# Changing a minibinder's interface with a Pseudomonas kinase

The target is a kinase from Pseudomonas.

Target sequence: MTTTKKLIVLLSGPIAVGKTSLREKLISDFDFHTIQSSTYLKDLATTRKIDATRHNLQELGDSLDRESNFRWIVDNVALPLISSNPSYSRWIIDAVRKPEQVEHFRDAFGDSVLHVHLTSTEEILESRYNARKKSEDSSDRNIPYNEVTSHPNEQCSRSLITLANIVIDTSKLSPLEAANHICKRLKINTIN

Starting minibinder: QREEIRRFVRFAKKRYRRQRRRGDGVDLDEKAEEFLARAKEVFGKNSKYSDDDLKREFYEILNQ

The two are predicted to dock like this:
């Protein structure tokens, strides 16, 4: 086989749903490689002399969405990274938040894209958010759960469930079980 | 709220048309039920829209 099939998992879901745990499992156990828009944003903020606070990076991402018609993650992050690593066949990105971003991935990569959306109950999400906030090193993490979830970008991210190829309830599946479910859909050998 | 629902329906439509062109045998009624159940969860809780209103909006755009 001289051509390696490229697989790109788009991972979306509400804050505290478990995207990081699933991504890390796919990286560690299934040879996935991450596409990180946060690194690109932080580097761009440095170039533009903007403090890399969460708010400023959010605004920068929204500005890039407007400037690029939502294409910057595909054009400036994913395509260059994939092109520079031709031996890597399995990719995951958990930074898609808007339907145009999902669509641009589908336009660029066609059938190689699997959009996975994670869900849970509000009670569980709030509990995880509050527990993680208590244990994190972040000094500005007193933001109430209801304030975070009312943000337009969070609401838009939640609505991506309507466009997803598959939806996984993280209250019912462990990270390994979720990773196996995804890999089964992608016809990758699963792990017991 | 209506504009956001319509935005997502348009992207669902584009996805289904792509699947059909590939010959995947898309069952539109199955896809509509899937979309509407998910849309009810994220849009319908602010409840200007009945299930019938969401269904009407979905098929209106799908048939354009």
């Amino acid at each position: 086989m001289t051509t390696t099939k490229k697989l790109i998992v788009l991972l979306s879901g509400p804050i505290a749903v478990g995207k990081t745990s699933l991504r890390e499992k796919l990286i560690s156990d299934f040879d996935f490689h991450t596409i990180q828009s946060s690194t690109y944003l932080k580097d761009l903020a440095t170039t533009r002399k903007i403090d890399a606070t969460r708010h400023n990076l959010q605004e920068l991402g929204d500005s890039l969405d407007r400037e690029s018609n939502f294409r910057w993650i595909v054009d400036n992050v994913a395509l260059p990274l994939i092109s520079s690593n031709p031996s890597y066949s399995r990719w995951i990105i958990d930074a898609v938040r808007k339907p145009e971003q999902v669509e641009h991935f589908r336009d660029a990569f066609g059938d190689s894209v699997l959009h996975v959306h994670l869900t849970s109950t509000e009670e569980i999400l709030e509990s995880r958010y509050n527990a993680r906030k208590k244990s994190e090193d972040s000094s500005d993490r007193n933001i109430p759960y209801n304030e975070v979830t009312s943000h337009p970008n969070e609401q838009c991210s939640r609505s991506l469930i309507t466009l997803a190829n598959i939806v996984i309830d993280t209250s019912k599946l462990s990270p390994l079980e979720a990773a196996n479910h995804i890999c089964k859909r992608l016809k990758i050998n699963t792990i017991n | 709220q209506r504009e956001e629902i319509r935005r997502f329906v348009r992207f669902a439509k584009k996805r289904y048309r792509r699947q059909r062109r590939r010959g995947d045998g898309v069952d539109l009624d199955e896809k509509a039920e899937e979309f509407l159940a998910r849309a009810k969860e994220v849009f319908g809780k602010n409840s200007k829209y009945s299930d019938d209103d969401l269904k009407r909006e979905f098929y209106e755009i799908l048939n354009q």

All structures and effects on binding here are computational predictions, not measurements.

## Helix 1 and its neighbors

The first candidate changes binder glutamate 4 to phenylalanine, arginine 7 to tyrosine and glycine 25 to aspartate. It is predicted to strengthen binding and becomes the parent sequence. In helix 1, Glu4 only grazes target Cys156, whereas Phe4 covers target Cys156 and Ser159. Tyr7 trades a salt bridge with target Glu100 for a hydrogen bond, staying against target Pro99. Loop position 25 makes no lasting contact. Added aromatic packing plausibly outweighs the lost salt bridges, including those of binder Lys14.

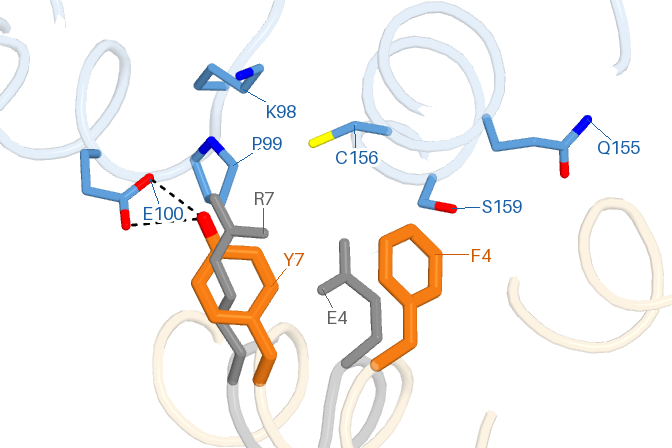
Arginine 7 to tyrosine and glutamate 4 to phenylalanine near target Pro99, Glu100, Cys156 and Ser159, with old side chains gray, new ones orange and target residues blue. Throughout, dashed lines are the polar contacts of just the one model drawn; the text counts only contacts that most of the models share.

Next come arginine 18 to valine, arginine 22 to asparagine and arginine 38 to leucine. The predicted effect is strongly negative, with no reliable binding geometry. In the parent, Arg18 pairs with target Glu103 and Asp107, and Arg22 with target Asp111. Arg38, on helix 2, hydrogen-bonds to the target backbone at Ile161 and Ala164. No replacement is charged, and leucine's side chain cannot donate hydrogen bonds.

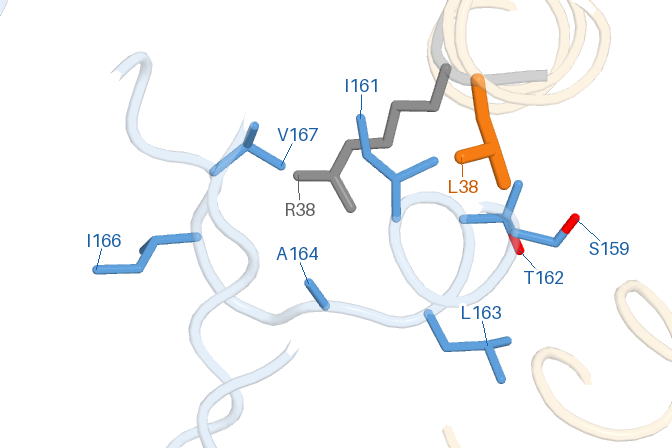
Arginine 38 to leucine, overlaid on the parent pose near target Ile161 and Ala164.

Changing phenylalanine 11 to valine, arginine 15 to glutamate and phenylalanine 35 to asparagine is predicted to be highly deleterious. No convincing complex emerges. The parent's Phe11 spans target Pro99, Glu100, Glu103 and Leu163, Arg15 bonds to the backbone of target Ala164, and Phe35 rests on target Thr162. Losing both rings probably leaves this surface poorly covered.

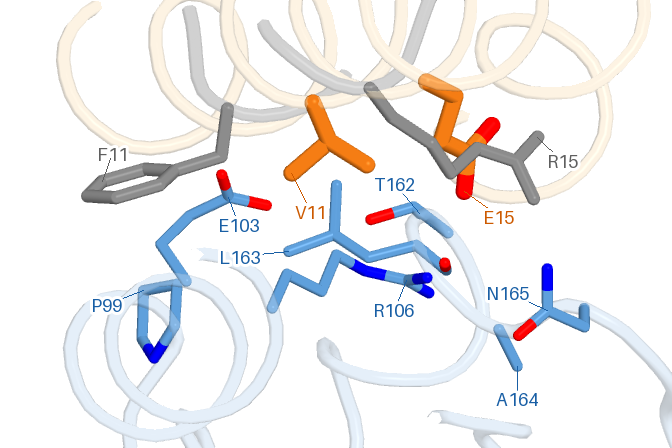
Phenylalanine 11 to valine and arginine 15 to glutamate, overlaid on the parent pose near target Pro99 and Leu163.

## Helix 2 and the target surface around Ser159

A candidate with arginine 22 to alanine, valine 42 to serine and tyrosine 49 to methionine is predicted to be beneficial, and is the new parent sequence. Like valine, Ser42 sits against target Arg158 and Ser159, but it adds hydrogen bonds to target Ser159 and, through backbone, Gln155. A small residue may fit better here. The salt bridge from Arg22 to target Asp111 appears dispensable, and loop position 49 stays clear of the target.

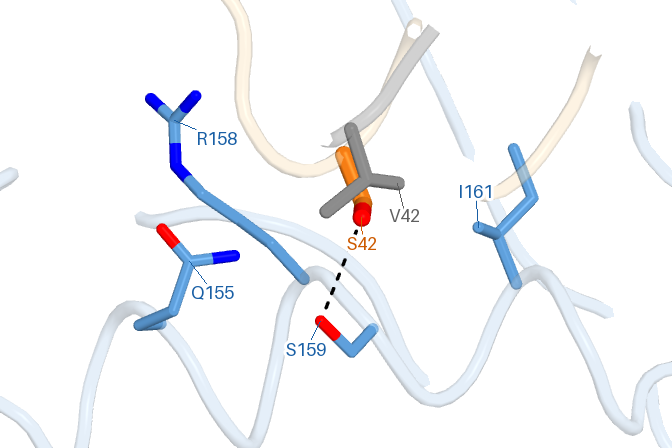
Valine 42 to serine beside target Gln155, Arg158 and Ser159.

With lysine 14 to methionine, arginine 38 to phenylalanine and serine 42 to arginine, predicted binding weakens sharply. The binder's placement becomes uncertain. Lys14 no longer offers a positive charge near target Glu103, Phe38 cannot make arginine's hydrogen bonds, and Arg42 would bring bulk and like charge toward target Arg158.

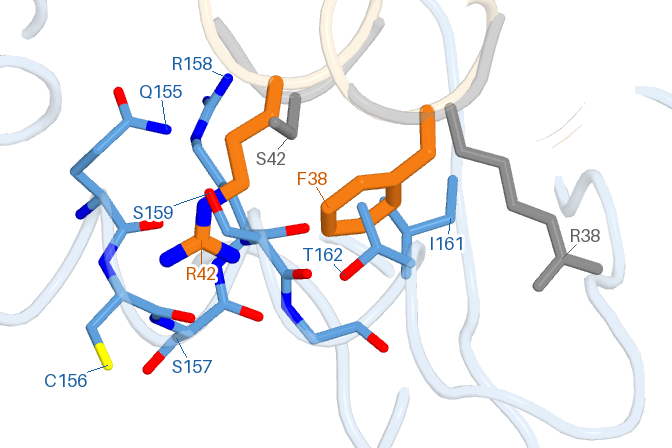
Arginine 38 to phenylalanine and serine 42 to arginine, overlaid on the parent pose near target Arg158 and Ile161.

The following candidate carries tyrosine 7 to lysine, phenylalanine 35 to leucine and lysine 45 to methionine. Its predicted effect is very negative, and it has no dependable pose. The changes remove the rings lying on target Pro99 and Thr162, while the parent's loop residue Lys45 only brushes target Asn146. Lost packing is a possible cause, but it cannot be assigned to one position.

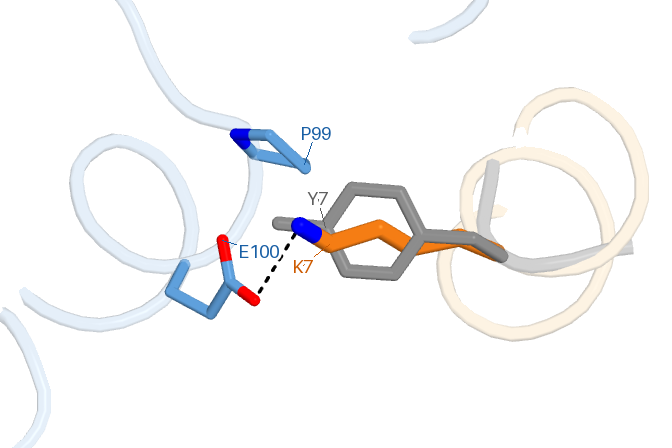
Tyrosine 7 to lysine near target Pro99 and Glu100.

Pairing tyrosine 7 to lysine with arginine 38 to leucine is predicted to weaken binding greatly. Again the complex is poorly defined. Lysine could still pair with target Glu100, but leucine has no substitute for the hydrogen bonds to target Ile161 and Ala164, making position 38 the likelier cause.

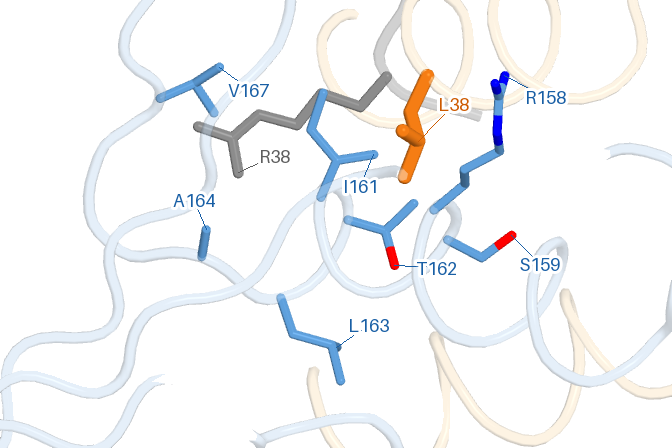
Arginine 38 to leucine, overlaid on the parent pose beside target Ile161, Thr162 and Ala164.

For arginine 15 to methionine with arginine 38 to isoleucine, the prediction is strongly deleterious. Met15 keeps contact with target Arg106 and Leu163, and Ile38 lies against target Ser159, Ile161 and Thr162. However, both lose their hydrogen bonds to the target backbone, and binder Arg18 loses its salt bridge with target Glu103. Nonpolar contact alone seems insufficient at position 38.

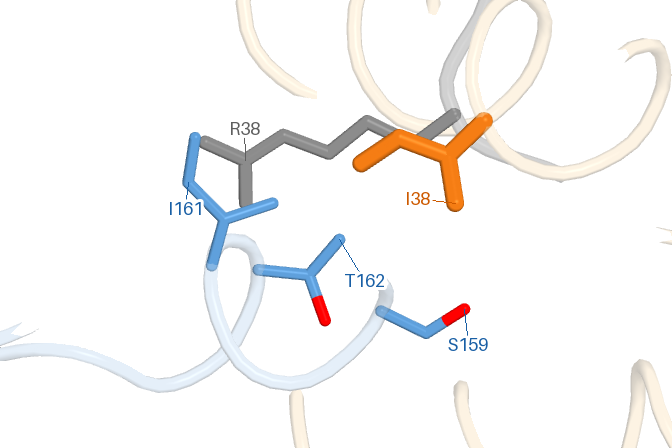
Arginine 38 to isoleucine near target Ser159, Ile161 and Thr162, with the parent overlaid on the new pose.

## The groups facing target Gln155 and Leu163

Phenylalanine 8 to valine, arginine 15 to glutamine and phenylalanine 43 to methionine are together predicted to be neutral, so the parent stays. Phe8 reaches across target Pro99, Cys156, Ser159, Leu160 and Leu163, whereas Val8 meets only target Thr162. Met43 leaves target Gln155, and binder Ser42 loses its hydrogen bonds. Gln15 bonds to the backbone of target Leu163 and removes a positive charge beside target Arg106, which may offset these losses.

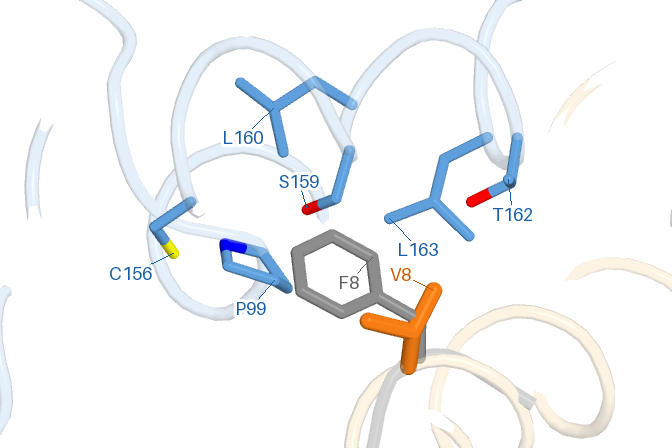
Phenylalanine 8 to valine among target Pro99, Leu160, Thr162 and Leu163.

Another candidate combines phenylalanine 4 to tyrosine, lysine 14 to phenylalanine and phenylalanine 43 to arginine. A large negative effect is predicted, without a trustworthy pose. The parent's Phe4 and Phe43 both touch target Gln155, and both become more polar, while an uncharged ring replaces the lysine beside target Glu103. Any of these could be responsible.

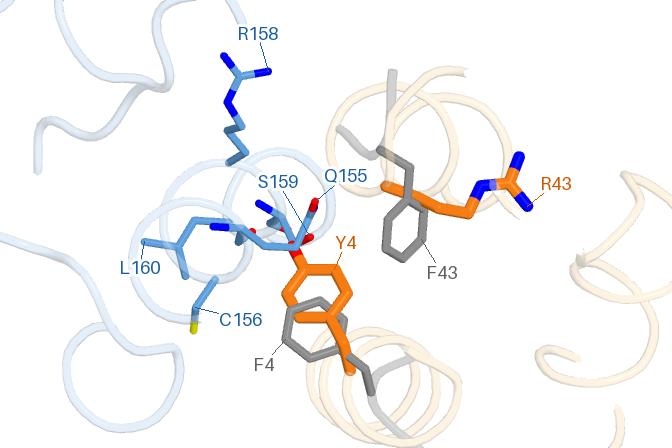
Phenylalanine 4 to tyrosine and phenylalanine 43 to arginine, overlaid on the parent pose near target Gln155 and Cys156.

Changing arginine 38 to valine, phenylalanine 43 to histidine and lysine 45 to arginine is predicted to weaken binding severely. The binder finds no clear position. Histidine keeps a ring at the site facing target Gln155, and position 45 keeps its charge, so suspicion falls on valine, which cannot reproduce Arg38's hydrogen bonds.

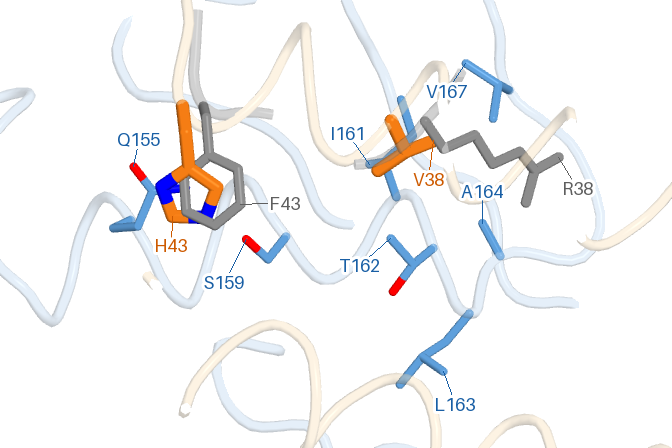
Arginine 38 to valine and phenylalanine 43 to histidine, overlaid on the parent pose near target Gln155 and Ile161.

Arginine 15 to leucine with serine 42 to alanine has a positive predicted effect, and this candidate becomes the parent sequence. Leu15 still lies against target Arg106 and Leu163, giving up a hydrogen bond but plausibly relieving charge repulsion. Ala42 stays against target Arg158 and Ser159 without serine's hydrogen bonds, suggesting that small size matters more. Binder Arg18 also gains a hydrogen bond to the backbone of target Arg106.

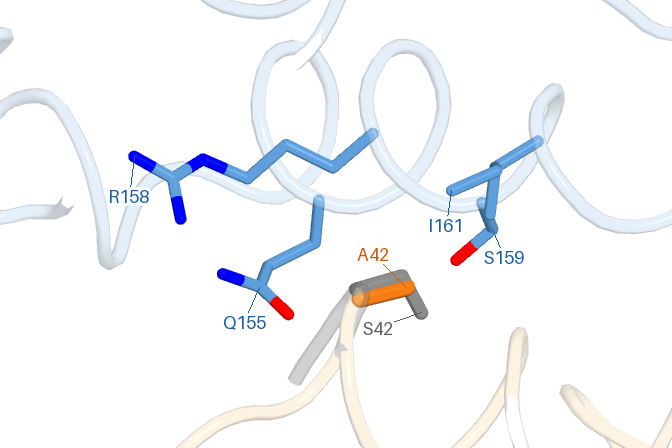
Serine 42 to alanine beside target Arg158 and Ser159.

## The target's acidic patch and the surface beside it

A candidate with tyrosine 7 to lysine and arginine 18 to aspartate is predicted to be neutral, and is not kept. Lys7 replaces tyrosine's packing and hydrogen bond with a salt bridge to target Glu100. Asp18 loses arginine's salt bridges and puts like charge near target Asp107, but binder Lys14 now pairs with that residue, perhaps compensating. Lysine 7 is therefore unlikely to explain the earlier losses by itself.

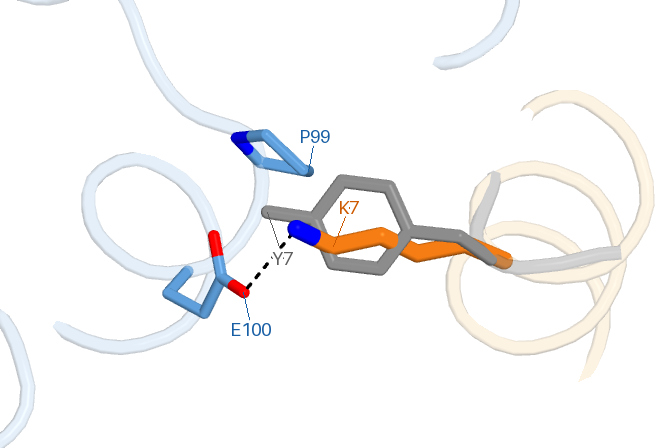
Tyrosine 7 to lysine facing target Pro99 and Glu100.

Tyrosine 7 to phenylalanine, phenylalanine 11 to isoleucine and arginine 18 to glutamate are jointly predicted to be very deleterious. Phe7 cannot hydrogen-bond to target Glu100, and Ile11 no longer reaches it. Glu18 faces target Asp107 with like charge, while binder Lys14 again pairs there. Since the previous candidate tolerates an acid at 18, the losses around target Glu100 may matter more.

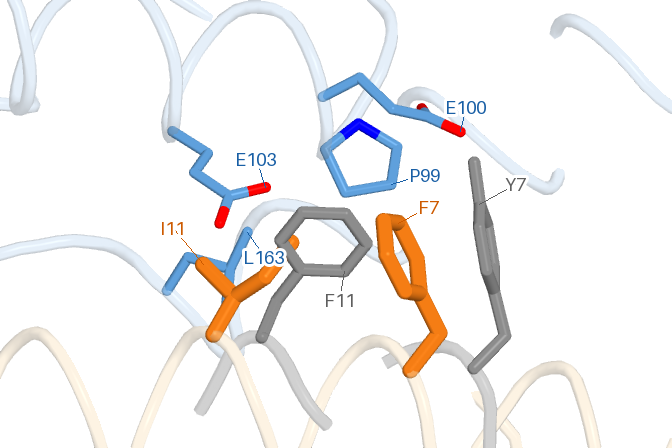
Phenylalanine 11 to isoleucine and tyrosine 7 to phenylalanine near target Pro99, Glu100 and Glu103.

The predicted effect of phenylalanine 11 to asparagine plus phenylalanine 35 to histidine is strongly negative. No reliable complex is obtained. Polar side chains replace the rings covering target Pro99, Leu163 and Thr162, probably sacrificing hydrophobic burial.

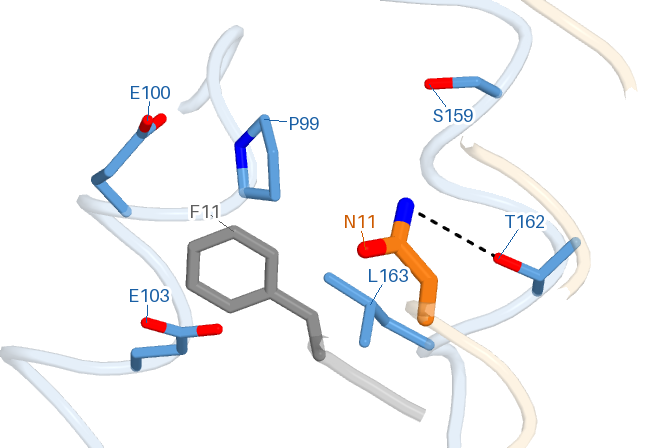
Phenylalanine 11 to asparagine near target Pro99, Glu103 and Leu163.

Next, phenylalanine 8 to leucine, lysine 14 to leucine and glutamate 41 to methionine are predicted to weaken binding substantially. Leu8 retains only target Ser159 from the ring's broad footprint, and Leu14 hardly reaches target Glu103. Met41 still touches target Ile161 but loses glutamate's hydrogen bond to target Thr119, and binder Ala42 loses its contacts. Valine at 8 is tolerated in an earlier candidate, so the missing ring may not be the whole explanation.

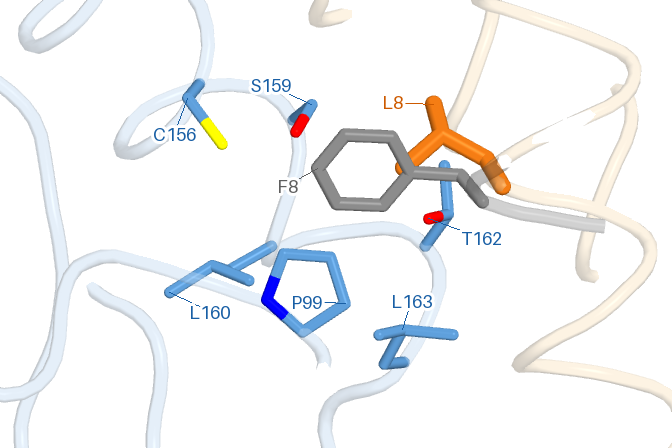
Phenylalanine 8 to leucine near target Pro99, Ser159 and Leu163.

## Around target Ile161 to Ala164

Alanine 12 to serine, lysine 14 to glutamate and arginine 38 to tryptophan give a strongly deleterious prediction, with the pose unresolved. Ala12 only skims target Leu163 in the parent. More likely causes are the acid placed beside target Glu103 and a rigid ring ill-suited to making Arg38's backbone hydrogen bonds.

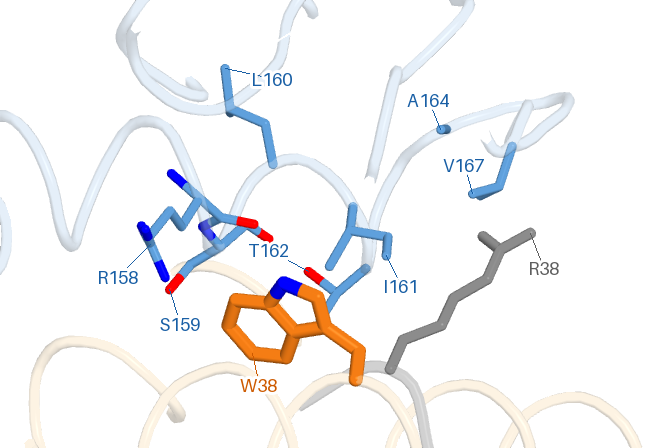
Arginine 38 to tryptophan, overlaid on the parent pose near target Ile161 and Ala164.

Changing alanine 12 to leucine, arginine 38 to tyrosine and alanine 42 to serine is predicted to weaken binding greatly. The binder's position is again uncertain. Serine 42 is accommodated in an earlier parent, which points to crowding by Leu12 near target Leu163 or to the loss of Arg38's hydrogen bonds.

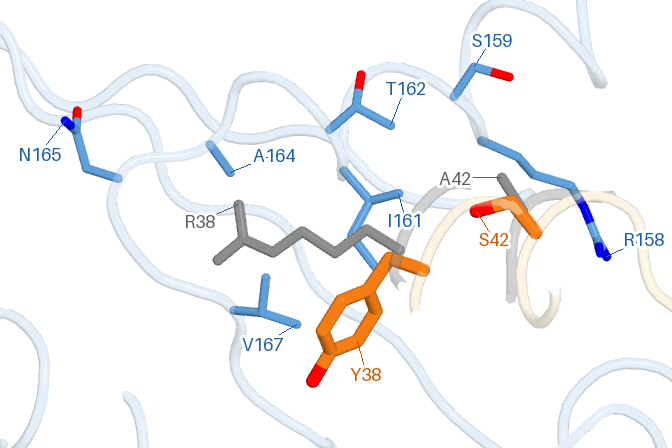
Arginine 38 to tyrosine and alanine 42 to serine, overlaid on the parent pose near target Ser159 and Ile161.

## What the predictions favor

The best design is the candidate that introduces Leu15 and Ala42, retaining Phe4, Tyr7, Ala22, Asp25 and Met49 from earlier parents. It is predicted to bind far better than the start, with a confidently modelled interface.

Final sequence: QREFIRYFVRFAKKLYRRQRRAGDDVDLDEKAEEFLARAKEAFGKNSKMSDDDLKREFYEILNQ

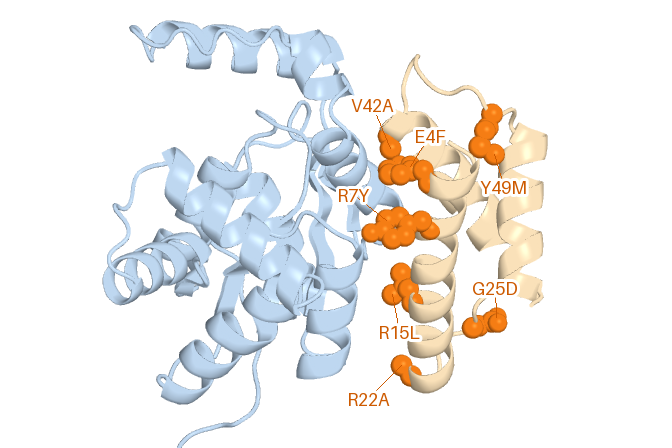
The final complex, with the target pale blue, the binder pale orange and side chains that differ from the start as orange spheres.

Changes always come in groups, so preferences at single positions are inferences. On helix 1, the predictions favor aromatic residues at 4, 8 and especially 11, covering target Pro99, Cys156, Ser159 and Leu163. Position 7 suits a side chain that can bond to target Glu100, and position 15 an uncharged one such as leucine beside target Arg106. Lys14 and Arg18 complement target Glu103 and Asp107, although Arg18 can be replaced in some settings.

On helix 2, they favor Phe35 against target Thr162, Glu41 near target Thr119, a small residue at 42, and above all Arg38 bonding to the target backbone at Ile161 and Ala164. Avoid replacing Arg38, Phe11, Lys14 or Phe35, since every candidate that does so is predicted to bind much more weakly.